# Mutating an antibody against a bacterial DUF4279 protein

Our target is a bacterial DUF4279 domain-containing protein: MRPVPATTTFLNLDLEIRSPHQLSGLVRALAPGAFALHEEPHFACLELSSWPTCVEPALMDFVGLIHALPEGARAAWDGCTQRRFDIGIQAGPEPASCVFKVPDVVVRQLASVGAELAFTVYAPEVTAR

We start from this antibody Fv, numbered sequentially along each chain: VH: QVQLQESGPGLVKPSETLSLTCTVSGFSVSGRDLHWVRQAPGKGLEWLGVITRSGDTIYNTPFTSRLTISVDTSKNQFSLKLSSVTAADTAVYYCARYFPHPLDHWGQGTLVTVSS VL: EIVLTQSPDFQSVTPKEKVTITCRASQSVSQVLHWYQQKPDQSPKLLIKHASRLMSGIPSRFSGSGSGTDFTLTINSLEAEDAATYYCQQLFSYPLTFGQGTKLEIK

Structure prediction before any mutation:
């Protein structure tokens, strides 16, 4: 296994959803554009099938899938108690600073589907000894 | 360099509690899903359970009454306790991390033998 | 619980041959099927995630395919160092499960 990259890197965009209702119909309706990494009756974690490399296009593509949901699946989405996009980032020692933009148009699109945004930033991984 | 290292007694008597600690370096135990997996001699891999980055524990069905997984963030460690052990619990025990990739780093494993 | 069944359990192979290992899930796991290599007295090593995504540093002779319930790990030109036991694994839903393993030996 190769070591963790030396540069700060966007890892993934995960959609985390929770609902008092069964999620299997909603997860299926998001296919094939997204797939579940993990699925339980009341919780699912999904990623885009395209494996995006950039935050902004990834968020826009995912929101687009939600806007394209048929009426019943959109109702299931609206009924979720958690709708969270989690941006995963592996920090590295380089560069000295790294900017990941979420422009106002993207923020409005997230709000239009009632989704929250989270960042999970993993600290740089270094030789421990 | 990311490392995980299991430690604990190599011999445990039947009916007692097996207790192992995984010490990690190169990353923090907080923020990752931390798993225990075992392998009986000559057998396949068996998942025991996980403590998630949110602090929830999930145990494989056969172990729900006997297994406790916990984390000590101040020591950068997480631990396994398996109560009421029998010879069937003899195995190599691995700790491993999940995320951002599935089980991408494993400890080297420690053999625990359950014997009188 | 999702049961993963591998085939074959054991295979003796000649270097340079193409080797195919299958993993069948008892219910769909979408693309969420991962492959590990374990050499004697070593911990498992992640080779492929999400059915087909080769991990960094893994030789290109390894490839994976499949979705749903049927998955394949392929070694296109086997090398002596590839003698190991191979496991598929899912965490599409809890509990996390592994296949029973496929042991490859060199003739």
């Amino acid at each position: 296994m190769r070591p963790v990259p030396a540069t700060t890197t966007f890892l993934n965009l995960d959609l985390e959803i929770r609902s008092p209702h069964q999620l299997s119909g909603l997860v299926r309706a998001l296919a094939p554009g997204a797939f579940a990494l993990h699925e339980e009756p009341h919780f699912a974690c999904l990623e885009l099938s395209s494996w995006p490399t950039c935050v902004e296009p990834a968020l826009m593509d995912f929101v687009g899938l939600i806007h394209a949901l048929p009426e019943g699946a959109r109702a299931a989405w609206d009924g979720c108690t958690q709708r969270r996009f989690d941006i995963g980032i592996q920090a590295g020692p380089e560069p000295a600073s790294c900017v990941f933009k979420v422009p106002d148009v993207v923020v409005r699109q997230l709000a239009s589907v009632g989704a929250e945004l989270a960042f999970t930033v993993y600290a740089p991984e270094v030789t421990a000894r | 360099q990311v490392q995980l290292q299991e430690s604990g007694p190599g011999l445990v008597k039947p009916s007692e509690t097996l207790s192992l600690t995984c010490t990690v370096s190169g990353f923090s135990v907080s923020g990752r899903d931390l798993h225990w997996v075992r392998q009986a001699p000559g057998k396949g891999l068996e998942w025991l359970g996980v403590i998630t980055r949110s602090g929830d524990t999930i145990y494989n069905t056969p172990f729900t009454s006997r297994l406790t997984i916990s984390v000590d963030t101040s020591k950068n460690q997480f631990s396994l306790k398996l109560s009421s052990v029998t010879a069937a619990d003899t195995a190599v025990y691995y700790c491993a991390r999940y995320f951002p990739h599935p089980l991408d780093h494993w400890g080297q494993g420690t053999l625990v033998t359950v014997s009188s | 619980e999702i049961v993963l069944t591998q085939s074959p359990d054991f295979q003796s192979v000649t270097p340079k041959e193409k080797v195919t290992i299958t993993c069948r899930a008892s219910q769909s796991v979408s693309q969420v099927l991962h492959w590990y290599q374990q050499k004697p007295d070593q911990s498992p090593k992640l080779l492929i995630k999400h059915a087909s995504r080769l991990m960094s540093g893994i030789p290109s002779r390894f490839s994976g395919s499949g979705s749903g319930t049927d998955f394949t790990l392929t070694i296109n030109s086997l090398e002596a160092e590839d003698a190991a036991t191979y496991y598929c694994q899912q965490l599409f839903s809890y509990p996390l499960t592994f296949g029973q393993g496929t042991k490859l030996e060199i003739k």

Every structure and binding outcome here is computed by a predictive model rather than measured.

1. We begin with heavy R97L, in CDR-H3, and predicted affinity falls. Heavy Arg97 forms a salt bridge with target Glu125, and with leucine there, the antibody cannot be placed reliably on the target. Losing the positive charge is the likely cause. The starting design remains the current lead.

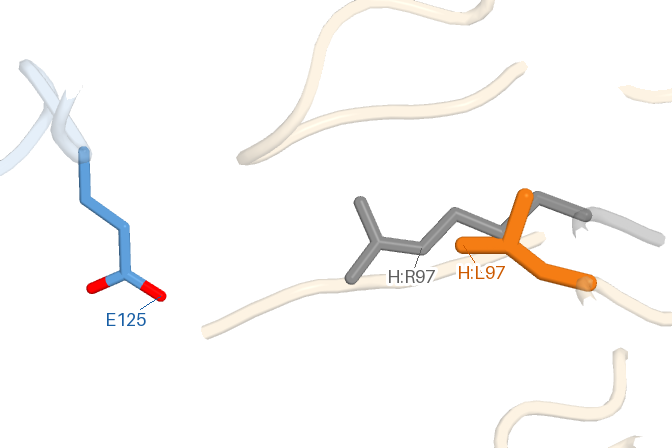
Heavy R97L, with the old side chain in gray, the new one in orange and target Glu125 in blue. In every panel, a dashed line is a polar contact in that particular model; the text counts only contacts that most of the models share.

2. Next we combine heavy R32S with light Q31N, V32R and M55L, and the design is inferior by the score. In the current lead, heavy Arg32 meets target Tyr122 and Glu125, light Gln31 touches target Phe35, and light Val32 rests on target Phe35 and Leu37. Light Met55 has no stable contact. Arginine may suit that hydrophobic patch poorly, but the new pose is uncertain and no mutation is isolated.

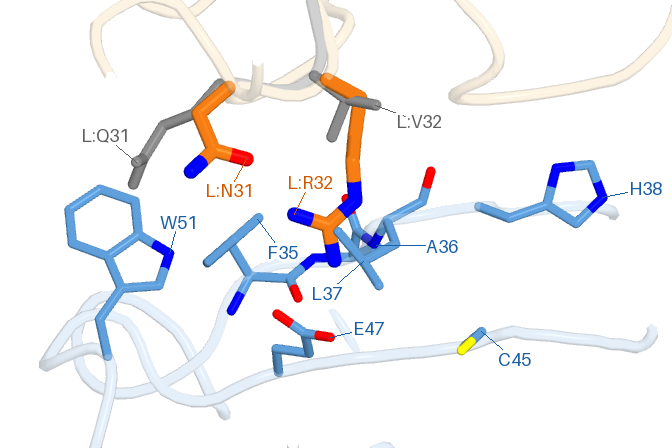
Light V32R and Q31N, overlaid on the earlier pose, near target Phe35, Leu37 and Trp51.

3. With heavy R32Y alone, in CDR-H1, predicted affinity rises. Tyrosine gives up the salt bridge to target Glu125 but still lies against target Tyr122. An aromatic neighbor may be worth more here than a charge, especially with heavy Arg97 available to pair with the glutamate. This becomes the current lead.

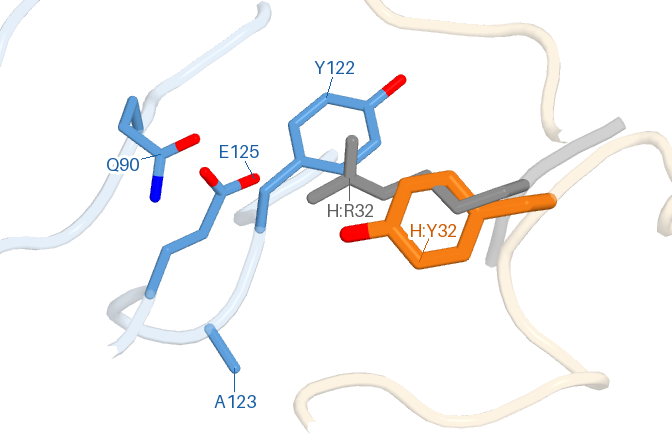
Heavy R32Y beside target Gln90, Tyr122 and Glu125.

4. Light F92H, in CDR-L3, is superior by the score, and we keep it. Both rings sit against target Ala36 and Glu39, and both residues use their backbone to hydrogen-bond with target His38 and Glu39. These unchanged contacts do not explain the gain.

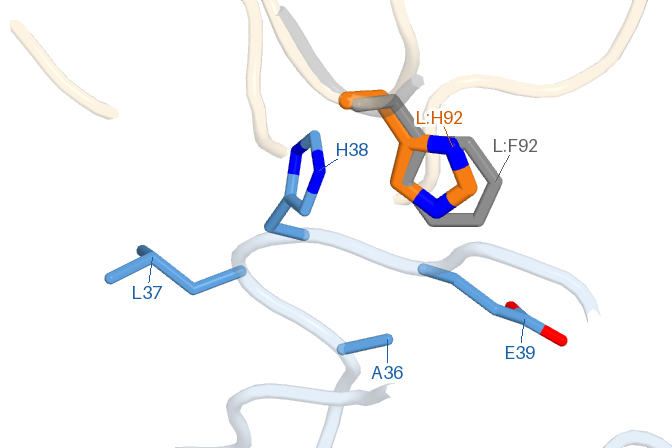
Light F92H alongside target Ala36, Leu37, His38 and Glu39.

5. Now we pair heavy I58T with light Q31M, and predicted affinity rises. Heavy position 58, in CDR-H2, makes no lasting contact either way. In CDR-L1, light Met31 keeps target Phe35 and also reaches target Trp51, while light Leu91 settles against target His38. Methionine's flexible, nonpolar chain plausibly suits those aromatic rings, though we cannot divide the credit. Both mutations carry forward.

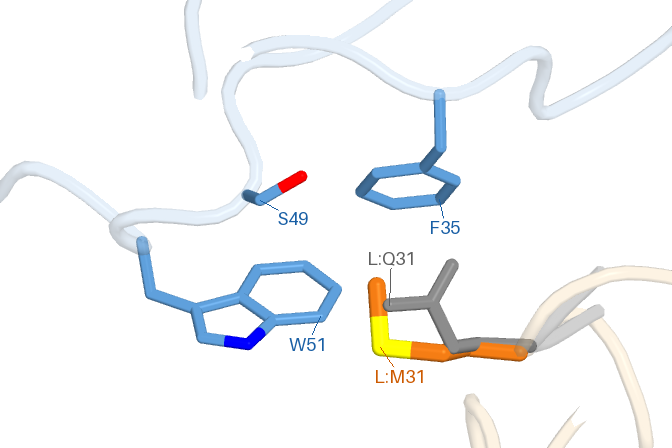
Light Q31M with target Phe35, Ser49 and Trp51.

6. Heavy R53N together with light R53G gives a design inferior by the score. Heavy Arg53, in CDR-H2, only grazes target Thr120 and Tyr122, while light Arg53, in CDR-L2, lies against target Trp51. Neither replacement holds a contact. Uncovering the tryptophan may be the greater cost, but the pair cannot settle that.

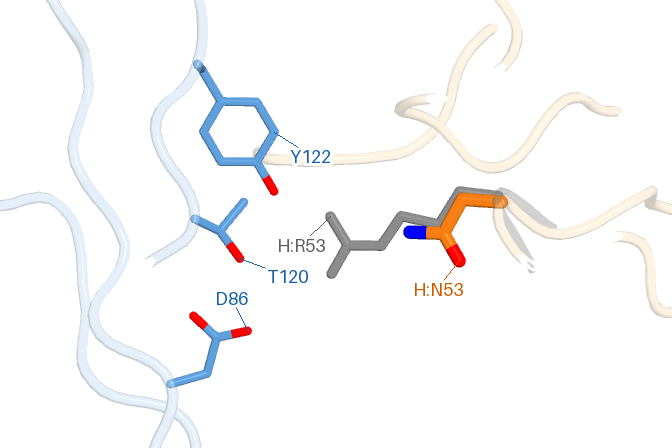
Heavy R53N near target Asp86, Thr120 and Tyr122.

7. When we make light S93D, in CDR-L3, predicted affinity falls. The serine brushes target His38, Glu39 and Glu40. Aspartate no longer reaches Glu40, and light Tyr94 loses its backbone hydrogen bond to that target residue. Repulsion between the new carboxylate and the glutamates is a reasonable explanation, and serine stays.

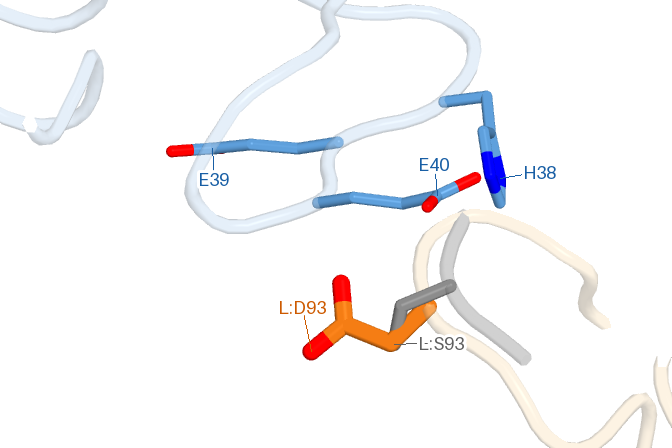
Light S93D next to target His38, Glu39 and Glu40.

8. Light H92W is far inferior by the score. The histidine in the current lead rests on target Glu39 and makes backbone hydrogen bonds to target His38 and Glu39. With tryptophan, no dependable pose emerges. Since histidine and phenylalanine both fit, the fused rings are probably too bulky.

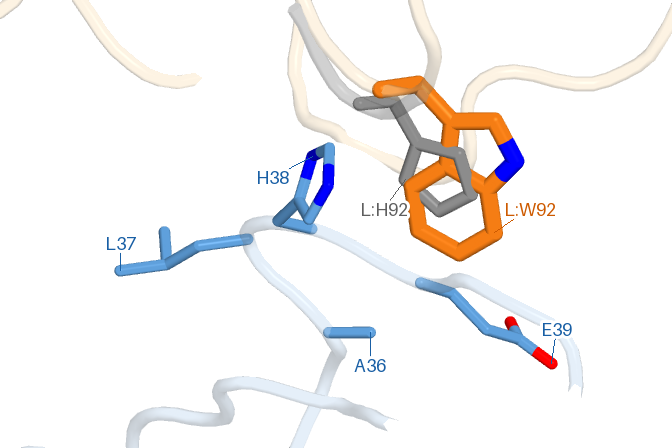
Light H92W with the target stretch from Ala36 to Glu39.

9. We turn to light V32I, in CDR-L1, and predicted affinity falls sharply. Valine and isoleucine both touch target Phe35 and Leu37, so the contacts offer no explanation. Perhaps the fit is too snug for another carbon. Even a conservative mutation can be costly.

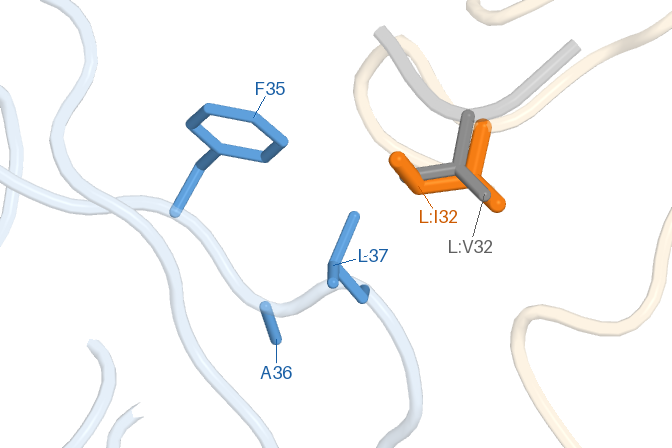
Light V32I beside target Phe35, Ala36 and Leu37.

10. The design carrying light M31R and H92F is inferior by the score. Light Arg31 retains target Phe35 and Trp51 and adds hydrogen bonds to target Ser49. Light Phe92 keeps the backbone bonds and picks up target Ala36. So added contacts need not help. Partly burying a charge may be expensive, or the loss may come from undoing F92H.

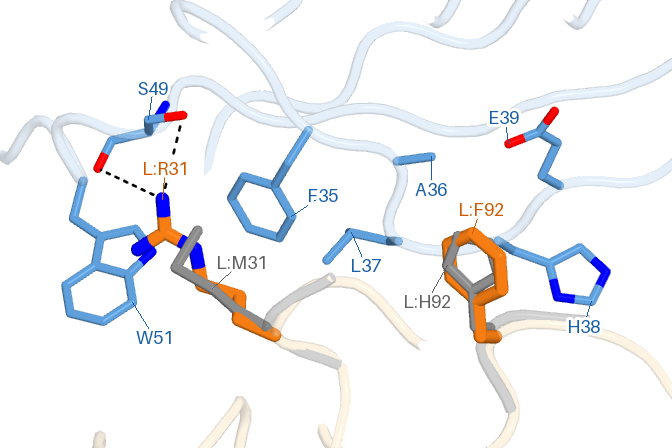
Light H92F and M31R among target Phe35, His38, Glu39, Ser49 and Trp51.

11. Here we combine heavy P100V and P102Q with light H92F and L96W. Predicted affinity rises, and all four enter the current lead. The pose shifts, and heavy His101, between the replaced CDR-H3 prolines, now hydrogen-bonds to target Asn12 and Asp14 and touches target Leu37. Heavy Val100 keeps target Leu11 but leaves Tyr122. Light Phe92 spreads along target Ala36 to Glu39, giving up the backbone bond to Glu39. Light Leu91 lets go of target His38, and light His50 of target Trp51. Neither heavy 102 nor light 96 has a stable contact, before or after. Removing the prolines may let the loop reposition, but no single mutation can claim the gain.

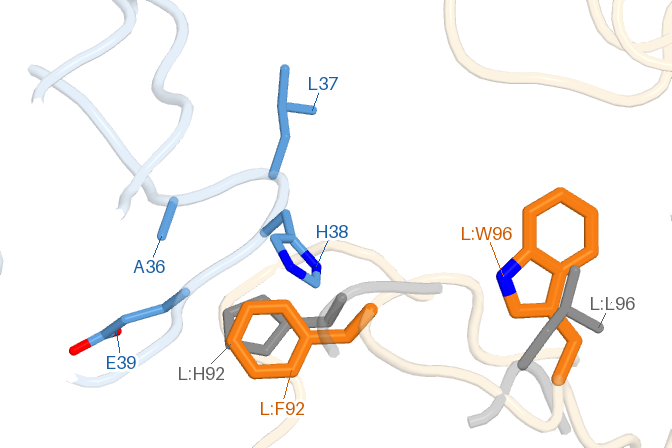
Light H92F and L96W with target Ala36, Leu37, His38 and Glu39.

12. With light K49L and R53V, predicted affinity falls. Light 49, a framework position, has no consistent contact in either form, while light Val53 only skims target Trp51, which arginine covered. Heavy His101 gains target Glu47 but loses its bonds to Asn12 and Asp14. Light His50 leaves target Leu37, although light Phe92 recovers the backbone bond to target Glu39. As in design 6, a short side chain may serve the tryptophan poorly, but again a second mutation clouds the comparison.

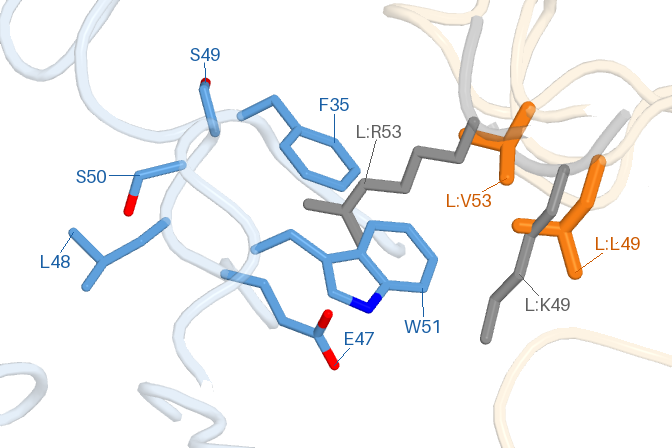
Light R53V and K49L near target Phe35, Glu47 and Trp51.

13. Heavy Y32N, R97F and H105Y, plus light V32M, make a design far inferior by the score. Heavy Asn32 loses target Tyr122, heavy Phe97 loses the salt bridge to target Glu125, and light Met32 keeps target Phe35 but not Leu37. In the shifted pose, heavy 105 trades target Met1 for Arg2 and Tyr122, and heavy His101 abandons target Asn12, Asp14 and Leu37 for Leu11, Asp86 and Ile87. The new contacts apparently cannot make up for so many disturbed anchors.

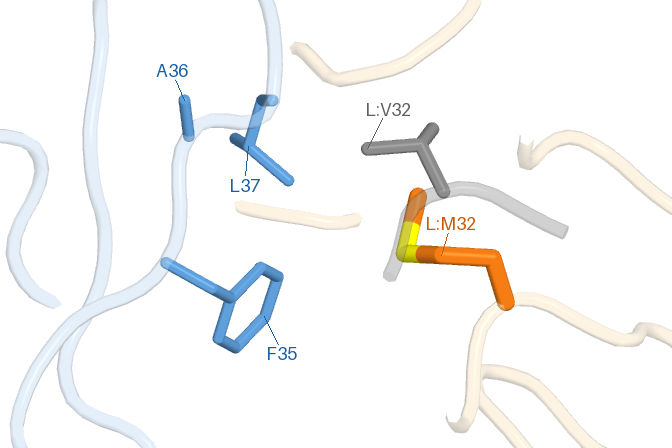
Light V32M with target Phe35, Ala36 and Leu37.

14. Now take heavy R53K and R97K with light S30R and F92L: predicted affinity falls. Heavy Lys53 stays marginal, and heavy Lys97 misses target Glu125 despite its charge, suggesting that arginine's reach and shape matter. Light Arg30 swaps a hydrogen bond to the backbone of target Ala36 for a salt bridge with target Glu39. Light Leu92 loses target Leu37, and light Val32 loses target Phe35. Backbone bonds from CDR-L3 to target Glu39 and Glu40 return, but the trade as a whole does not pay.

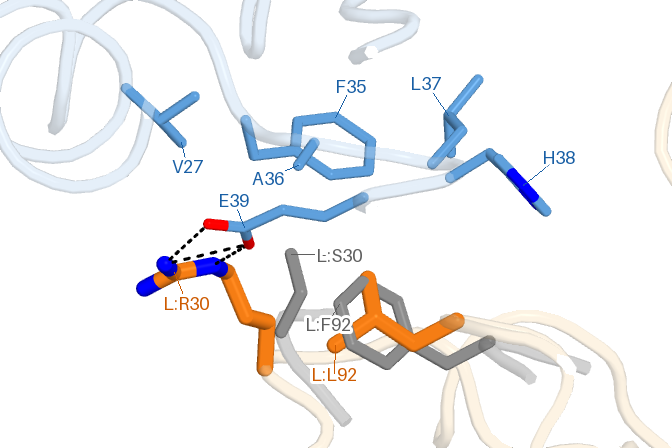
Light F92L and S30R near target Phe35, Ala36, Leu37 and Glu39.

15. Light R53H leaves predicted affinity essentially unchanged. Histidine lies against target Trp51 as arginine does, and light Met31 gains a contact with target Ser49. Arginine and histidine both offer a flat group, which may be what the tryptophan needs. The current lead keeps arginine.

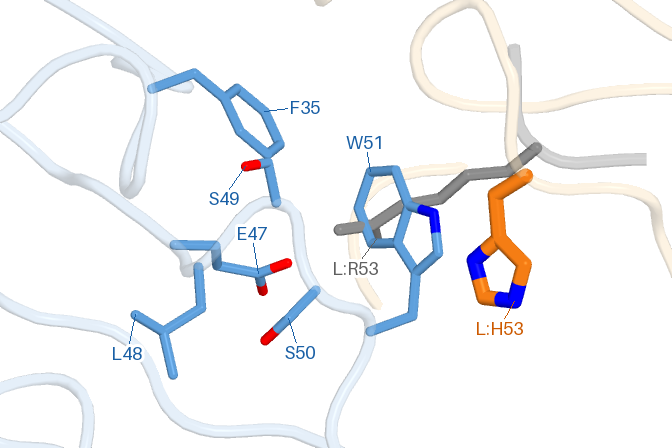
Light R53H beside target Phe35, Ser49 and Trp51.

16. We combine heavy G26F and Y32I with light V32T and R53H, and predicted affinity falls steeply. Heavy Phe26 lies along target Val126 to Ala128 and takes over the backbone bond to Val126 from heavy Gln1. Heavy Ile32 loses target Tyr122, though heavy Val100 now reaches it. Light Thr32 hydrogen-bonds to the backbone of target Ala36 and Leu37 but leaves Phe35, and light Phe92 loses target Leu37. Light His53 holds target Trp51 and is neutral alone, so suspicion rests on the other mutations, particularly the lost aromatic contacts at position 32 of each chain.

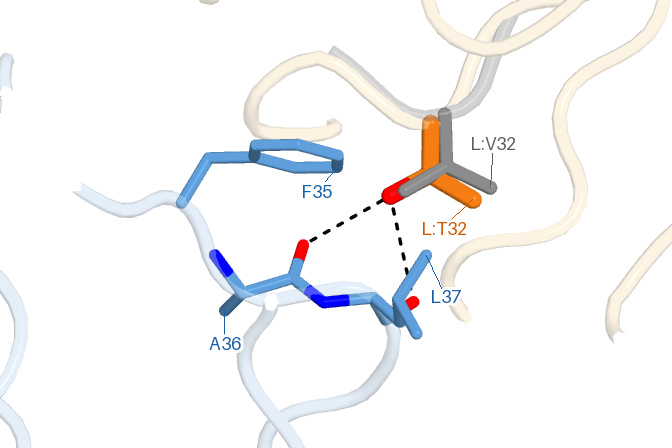
Light V32T next to target Phe35, Ala36 and Leu37.

The best overall is design 11, far superior to the start by the score and with a confidently predicted interface. It carries heavy R32Y, I58T, P100V and P102Q and light Q31M and L96W, with light 92 back at phenylalanine.

Here is its sequence: VH: QVQLQESGPGLVKPSETLSLTCTVSGFSVSGYDLHWVRQAPGKGLEWLGVITRSGDTTYNTPFTSRLTISVDTSKNQFSLKLSSVTAADTAVYYCARYFVHQLDHWGQGTLVTVSS VL: EIVLTQSPDFQSVTPKEKVTITCRASQSVSMVLHWYQQKPDQSPKLLIKHASRLMSGIPSRFSGSGSGTDFTLTINSLEAEDAATYYCQQLFSYPWTFGQGTKLEIK

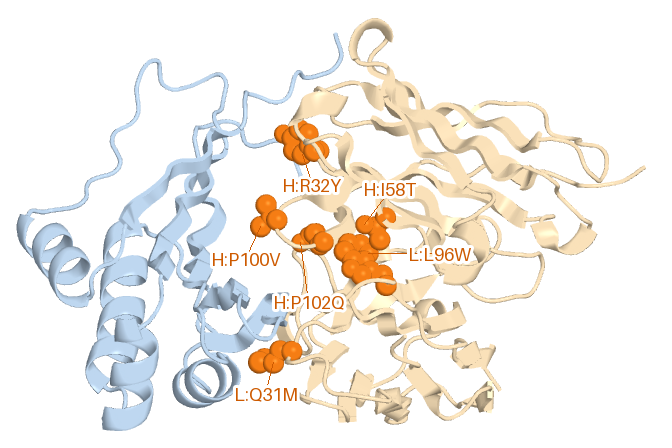
The whole final complex, with the target pale blue, the antibody pale orange and side chains that differ from the start as orange spheres.

So what does this target want? On the heavy chain, the predictions favor arginine at 97 for target Glu125 and tyrosine at 32 for target Tyr122. Nonpolar heavy Phe99 and Val100 cover target Leu11, while heavy His101 offers hydrogen bonds to target Asn12, Asp14 and Glu47, in a loop without its flanking prolines.

On the light chain, they favor close coverage of target Phe35, Leu37 and Trp51: a flexible, nonpolar methionine at 31, a compact valine at 32, histidine at 50, and arginine or histidine at 53. Light Ser30 bonds to the backbone of target Ala36. Light 92 suits a single ring, histidine or phenylalanine depending on its surroundings, with its backbone bonded to target His38.

The predictions disfavor replacing heavy Arg97 or light Val32, even conservatively, placing tryptophan at light 92, and adding an acid at light 93. Less certainly, they also disfavor a short side chain at light 53, and any combination that gains new contacts by giving up these central ones.